The target was a Rieske 2Fe-2S domain-containing protein from Actinomycetota.

Target sequence: MVDFEAVGRLEEIPDGGMKQVIAHGEPIGLYRVGDDVYAVHDYCTHEQTELTEGEFDPDDCEVECPLHGSRFNVVTGEVRILPATKPVATYEVKIEDGMVQVGPQRVRSGSRRD

Starting minibinder: SLAEALAAEKAEVDRLYEELNPLMLRVLALGEDSPEGRRLKAEFYRRKAPLVPRRRALMRRMAAYRQ

Structure prediction before any mutation:
Amino acid sequence: MVDFEAVGRLEEIPDGGMKQVIAHGEPIGLYRVGDDVYAVHDYCTHEQTELTEGEFDPDDCEVECPLHGSRFNVVTGEVRILPATKPVATYEVKIEDGMVQVGPQRVRSGSRRD
Amino acid sequence: SLAEALAAEKAEVDRLYEELNPLMLRVLALGEDSPEGRRLKAEFYRRKAPLVPRRRALMRRMAAYRQ
Repeated sequence: MVDFEAVGRLEEIPDGGMKQVIAHGEPIGLYRVGDDVYAVHDYCTHEQTELTEGEFDPDDCEVECPLHGSRFNVVTGEVRILPATKPVATYEVKIEDGMVQVGPQRVRSGSRRD
Repeated sequence: SLAEALAAEKAEVDRLYEELNPLMLRVLALGEDSPEGRRLKAEFYRRKAPLVPRRRALMRRMAAYRQ
């Protein structure tokens, strides 16, 4: 089990903005929409380019890789615009008393239950 | 309204981007460095090129609208 790791305060991330942090030894991008924060691994799955150096669309919750323009939904990790074809890993997030904490990698929902 | 016009333009731009995904899938299946893959990859970026500034201008307008 991977515990939640404190990575910074909510106000350090502008609304509609993003910030790279290190959690669990990995580079993770934090994406803020209002009082919500989403966390995905910061490397594009096409080529290892840092997604937080690209552009974030807070209306669709999508980050665009600066190298080849792949776009990922930061809530689900899914690719919307190629050339990336594999989703990025997403992570659990909780915010307590203004402190953003990153927990374990989320399990992908491709496994059916029942 | 301005909100409805921006949403419609965003939907149209995103549709045009998504229409290019099958072309890139074919590039990847052929191999990006294969002769045919390189040719189709050039076509992908040629068709994408006008969408890039169009989307960037749209995103700036949407950011200003959120203010």

All structures and effects on binding were computed, not measured, and each outcome reflects how a prediction model scored the interface.

## Variant 1: N21W

Asn21, on the binder's first helix, hydrogen-bonded to the backbone of target Arg80 and Leu82 and rested against Leu82. With tryptophan there, the variant came out far behind the starting baseline in the prediction. It could not be placed reliably, probably because the bulky ring could neither fit nor reproduce the amide's hydrogen bonds.

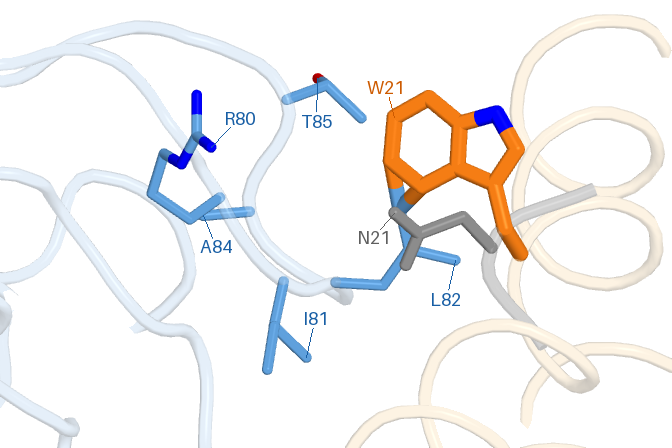
N21W, with the old side chain gray, the new one orange, and target residues including Arg80, Ile81 and Leu82 blue. Each close-up shows one of several predicted models, with close polar atoms joined by dashes; a bond that most other predictions lack is treated as absent in the text.

## Variant 2: R55P

Arg55, on the binder's second helix, formed a salt bridge with target Glu64 and lay against target Arg71 despite their like charges. Proline was predicted to be severely damaging. No dependable binding mode emerged; proline removes the charge and may also have distorted the helix.

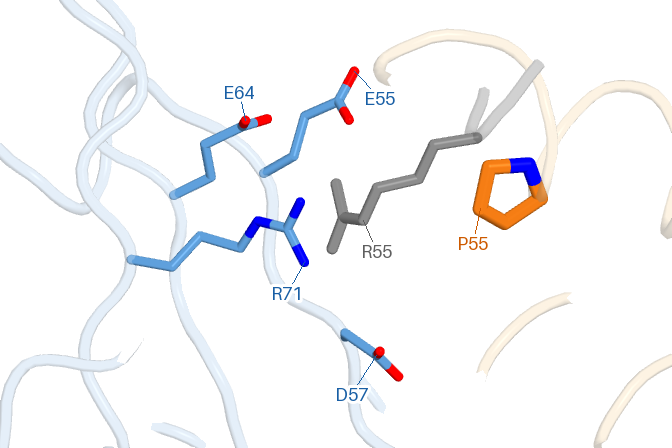
R55P laid onto the earlier design's pose, near target Glu55, Asp57, Glu64 and Arg71.

## Variant 3: R56H and R66K

Binder Arg56 paired with target Glu55, while binder Arg66 paired with target Asp59 and touched Pro58. The substitutions were predicted to be tolerated, without gain, and were not kept. His56 leaned on Glu55 and hydrogen-bonded to target Glu64, and Lys66 retained the Asp59 salt bridge, suggesting an even exchange.

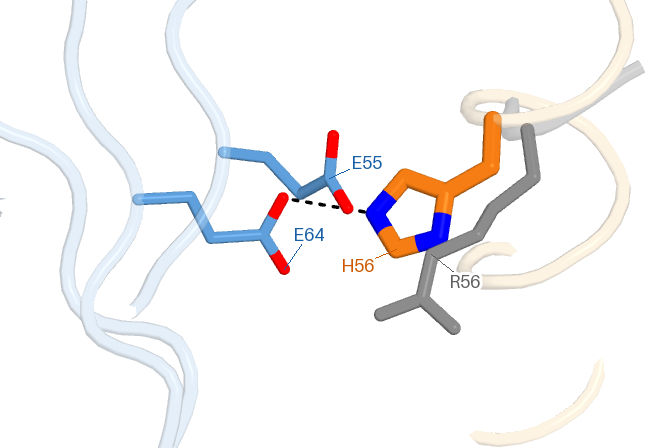
R56H beside target Glu55 and Glu64.

## Variant 4: M59L

Met59, on the binder's second helix, lay against target Asp57. Leucine was computed to be favorable and entered the baseline. It touched target Glu55 as well as Asp57, so its branched, less flexible side chain may have fitted this strand more snugly.

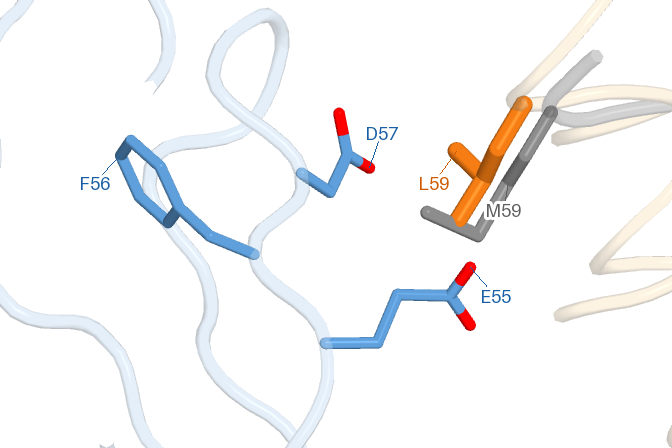
M59L beside target Glu55, Phe56 and Asp57.

## Variant 5: K48L and L59H

Binder Lys48 donated a hydrogen bond to the backbone of target His68, and binder Leu59 covered target Glu55 and Asp57. The double substitution gave a much poorer predicted binder, whose placement was uncertain. Leucine cannot supply that hydrogen bond, and histidine may have packed poorly, but their effects were not separated.

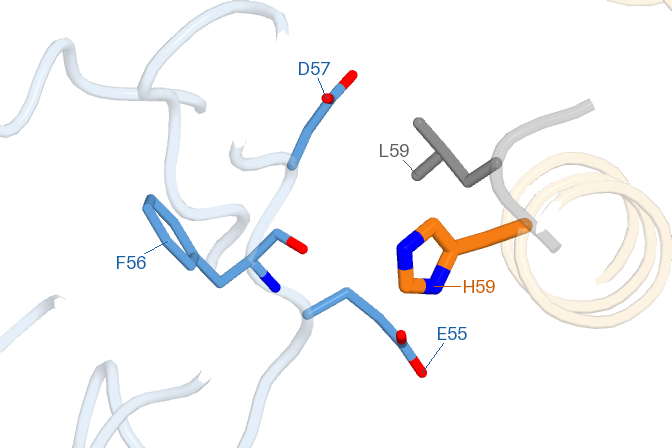
L59H beside target Glu55, Phe56 and Asp57.

## Variant 6: R56H and R66K

This pair returned on the Leu59 baseline, where the two binder arginines still bridged to target Glu55 and Asp59. It came out level in the prediction and was not adopted. His56 and Lys66 made the same contacts as before. Binder Lys48 gained backbone hydrogen bonds to target Gly69 and Leu82, perhaps offset by losses that included the contact between Leu59 and Glu55.

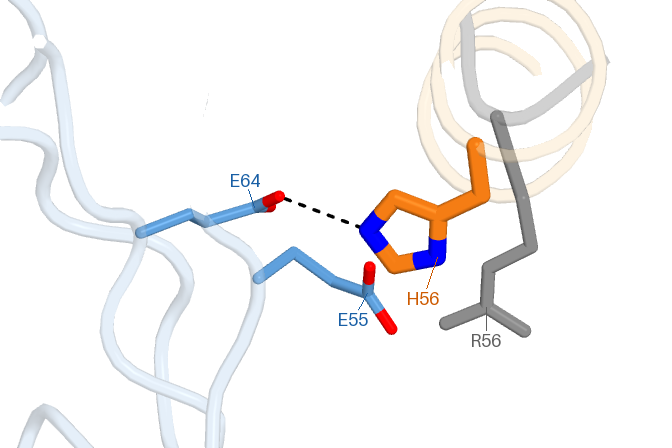
R56H with target Glu55 and Glu64.

## Variant 7: L2D and P50V

Neither Leu2, on the binder's first helix, nor Pro50, on its second, touched the target consistently. The variant was inferior by the score and was dropped. The new residues made no lasting contact either. Among several shifts elsewhere, binder Asp14 lost a salt bridge to target Arg80, but the contacts offered no clear explanation.

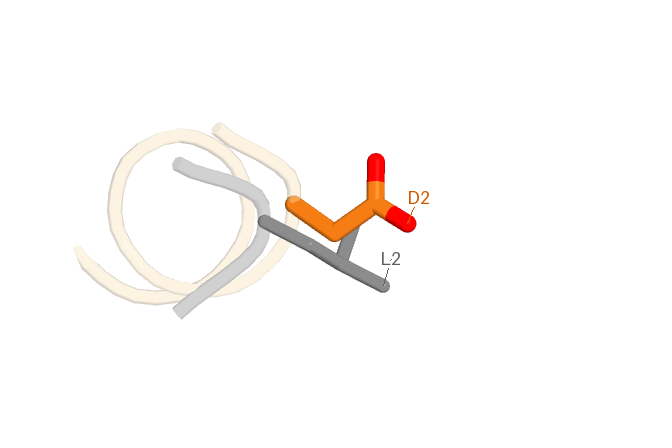
L2D, with the old binder laid onto the new pose and no target residue near enough to draw.

## Variant 8: L25F and E32M

Binder Leu25 made a hydrophobic contact with target Leu82, and Glu32, in the binder's loop, hydrogen-bonded to target His46. Replacing both was computed to be strongly unfavorable. No trustworthy complex resulted, which could reflect crowding by phenylalanine, the missing hydrogen bond, or both.

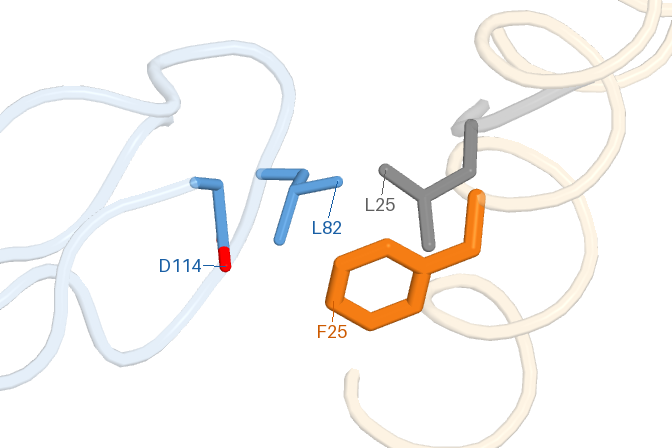
L25F with target Leu82 and Asp114.

## Variant 9: E18D and M62K

Glu18, on the binder's first helix, paired with target Arg80, while Met62, on its second, only grazed target Asp59. The variant came out ahead in the prediction, and both substitutions joined the baseline. Asp18 preserved the Arg80 salt bridge, and Lys62 settled against Asp59 in a new one. A positive charge plausibly suited that acidic loop, although neither substitution was tested alone.

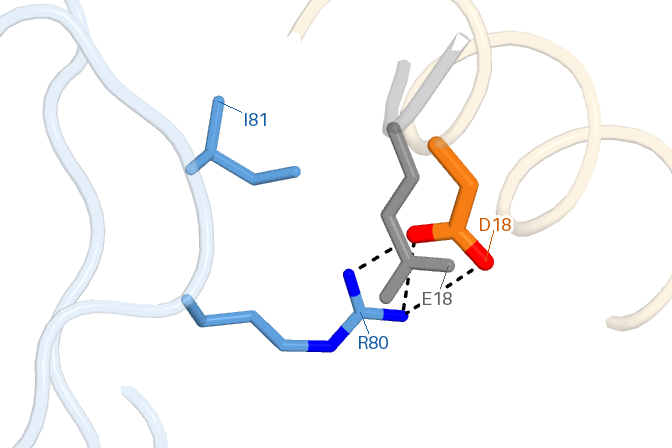
E18D beside target Arg80 and Ile81.

## Variant 10: R66V

Arg66, near the binder's C-terminus, formed a salt bridge with target Asp59. The valine variant was far inferior by the score. Val66 made no persistent contact, presumably being too short to reach the aspartate and having no charge to attract it.

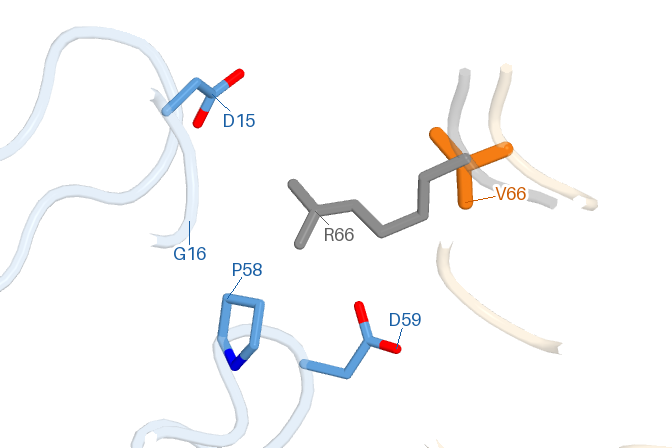
R66V with target Asp15, Gly16, Pro58 and Asp59.

## Variant 11: K10H

Lys10, on the binder's first helix, paired with Asp60 in the target's acidic loop. Histidine was predicted to be highly damaging. It hydrogen-bonded to target Asp57 instead, and this shorter, mostly neutral side chain was probably a poor replacement for a full positive charge.

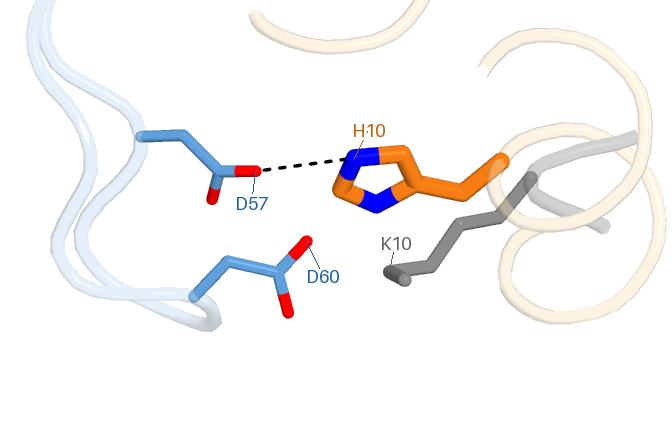
K10H near target Asp57 and Asp60.

## Variant 12: R66Q

Binder Arg66, still paired with target Asp59, was changed to glutamine. The result was a poorer predicted binder than the baseline. Gln66 reached Asp59 with a neutral hydrogen bond, which may explain why it cost less than valine yet fell short of arginine.

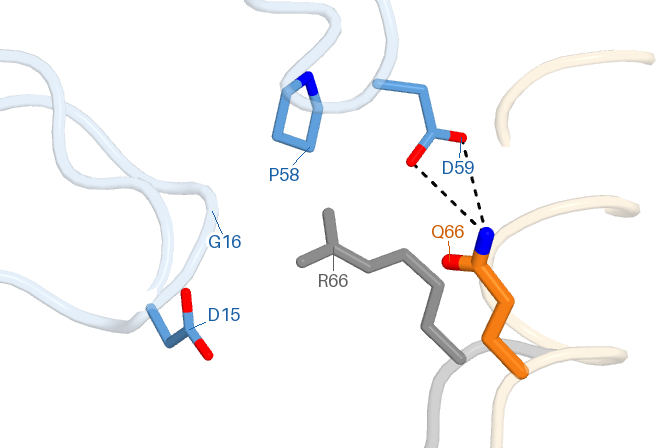
R66Q with target Asp15, Gly16, Pro58 and Asp59.

## Variant 13: L59S

Binder Leu59 sat against target Glu55 and Asp57. Serine was computed to be very unfavorable. It merely brushed Asp57, and binder Lys48 lost its bond to the backbone of target His68. Even among acidic residues, this position seemed to need nonpolar bulk.

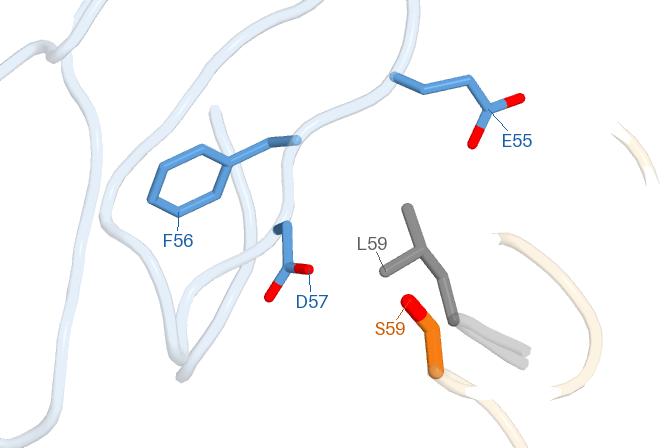
L59S beside target Glu55, Phe56 and Asp57.

## Variant 14: Y45Q

Tyr45, on the binder's second helix, rested on target His68. Glutamine came out behind in the prediction. It held no regular contact, and binder Tyr17 parted from target Arg71. The broad aromatic ring at position 45 likely offered a surface that a flexible amide could not.

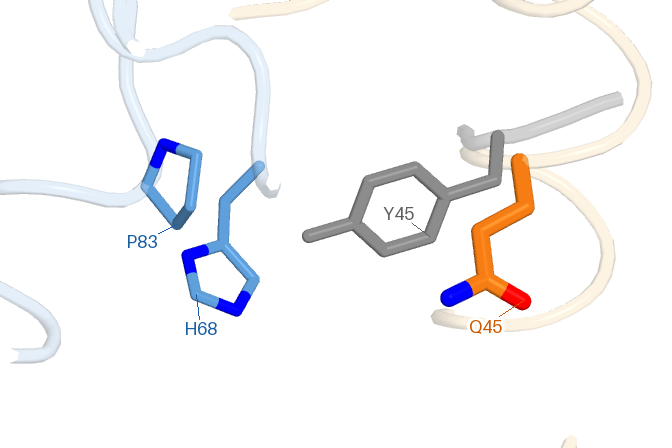
Y45Q near target His68 and Pro83.

## Variant 15: R55D and R56N

Binder Arg55 and Arg56 formed salt bridges with target Glu64 and Glu55, respectively. Substituting both was predicted to be severely damaging, and the binding geometry became uncertain. Removing two positive charges and adding a negative one probably made this face a poor match for the target's acidic strands.

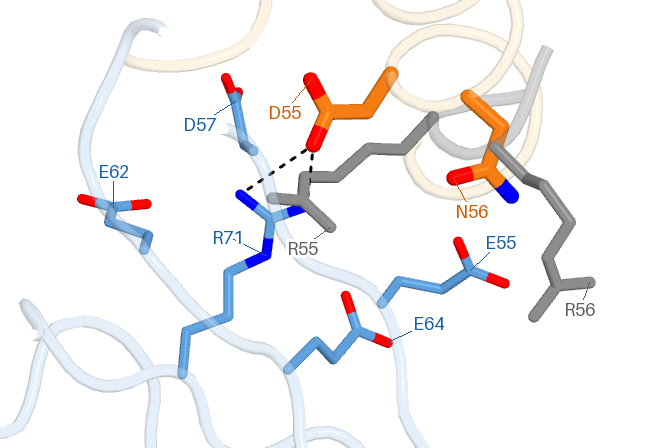
R55D and R56N with target Glu55, Asp57, Glu62, Glu64 and Arg71.

## Variant 16: D18V

Binder Asp18 paired with target Arg80. Valine was computed to be unfavorable. It only skimmed target Arg80 and Ile81, while binder Asp14 picked up a salt bridge to Arg80, possibly making up part of the loss.

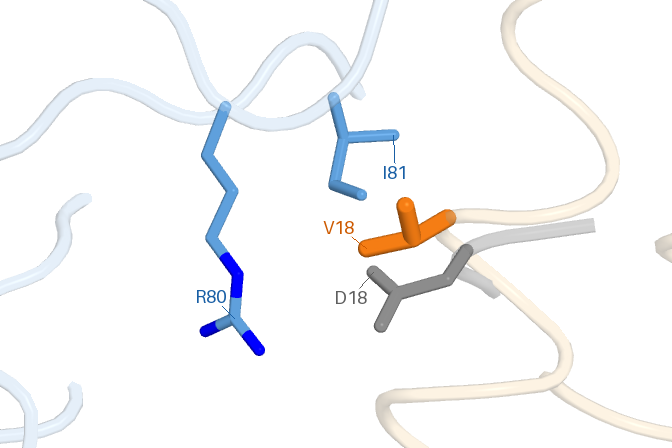
D18V beside target Arg80 and Ile81.

## Variant 17: R56H

Binder Arg56, paired with target Glu55, was changed to histidine with Arg66 left in place. This was predicted to be advantageous and was carried into the baseline. His56 again lay against Glu55 and hydrogen-bonded to target Glu64, and engaging both acids apparently outweighed the lost salt bridge. R66K may have masked this benefit earlier, though the baseline had also changed since then.

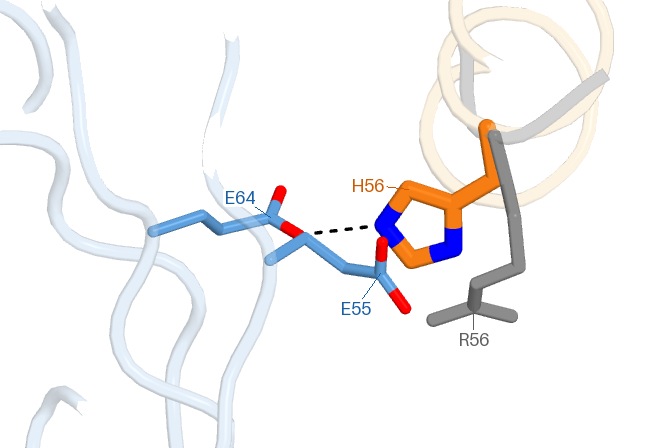
R56H near target Glu55 and Glu64.

## Variant 18: P50V and L58Y

Pro50 and Leu58, on the binder's second helix, had no sustained contact with the target. The variant was about equal by the score and was not kept. Neither new residue engaged the target. Binder Lys62 lost its salt bridges to target Asp57 and Asp59 without evident cost, a reason for caution about their importance.

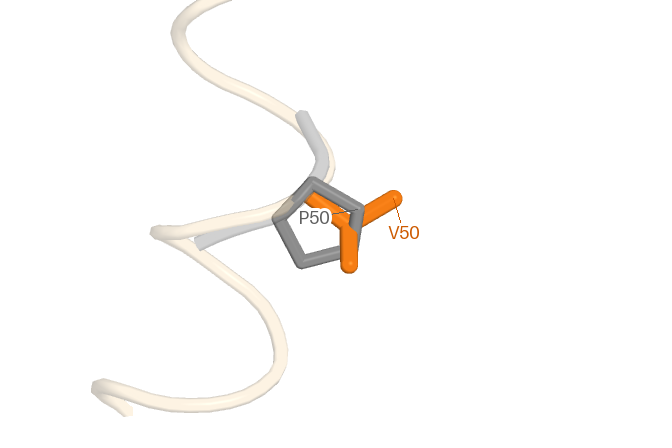
P50V, with no target residue near enough to draw.

## Variant 19: D18Q

Binder Asp18, the partner of target Arg80, was changed to glutamine. The variant came out far behind in the prediction. Gln18 made no stable contact, and no replacement salt bridge appeared as it had with valine, which may account for the larger penalty.

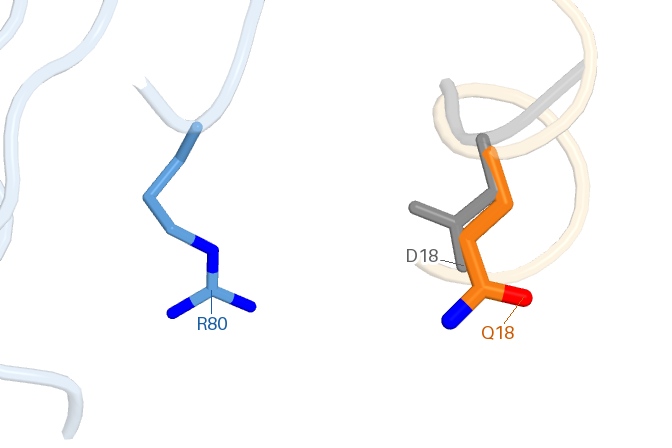
D18Q near target Arg80.

## The resulting design

The best design was variant 17, which carried E18D, R56H, M59L and M62K. It was a far better predicted binder than the starting design, with a confidently modelled interface.

Final sequence: SLAEALAAEKAEVDRLYDELNPLMLRVLALGEDSPEGRRLKAEFYRRKAPLVPRRHALLRRKAAYRQ

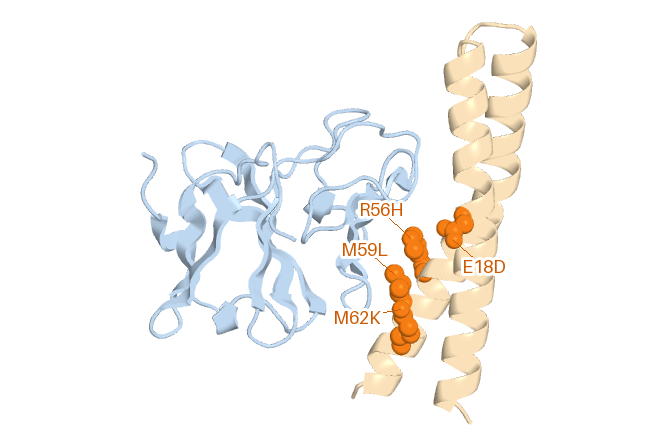
The final complex, with the target pale blue, the binder pale orange, and side chains that differ from the start as orange spheres.

## What the predictions favored

The predictions favored positive binder side chains facing the target's acidic loop: Lys10 toward Asp60 and Arg66 toward Asp59, with weaker evidence for Lys62. Lysine at position 66 was tolerated alongside R56H. Target Arg80 called for the opposite charge, an acid at binder position 18. Along the target's acidic strands, the preferred binder residues were arginine at 55, histidine at 56 and leucine at 59, combining charge, hydrogen bonding and nonpolar packing.

Binder Asn21 and Lys48 supplied hydrogen bonds to the target's backbone, and the aromatic Tyr45 covered target His68. Binder Tyr17, Met24, Leu25 and Phe44 lined the target's hydrophobic stretch from Ile81 to Pro83, although neither these four nor Lys48 was tested alone.

The predictions argued against neutral residues at binder positions 10, 18 and 66, a bulky ring at 21, loss of the ring at 45, proline at 55, and a small polar side chain at 59.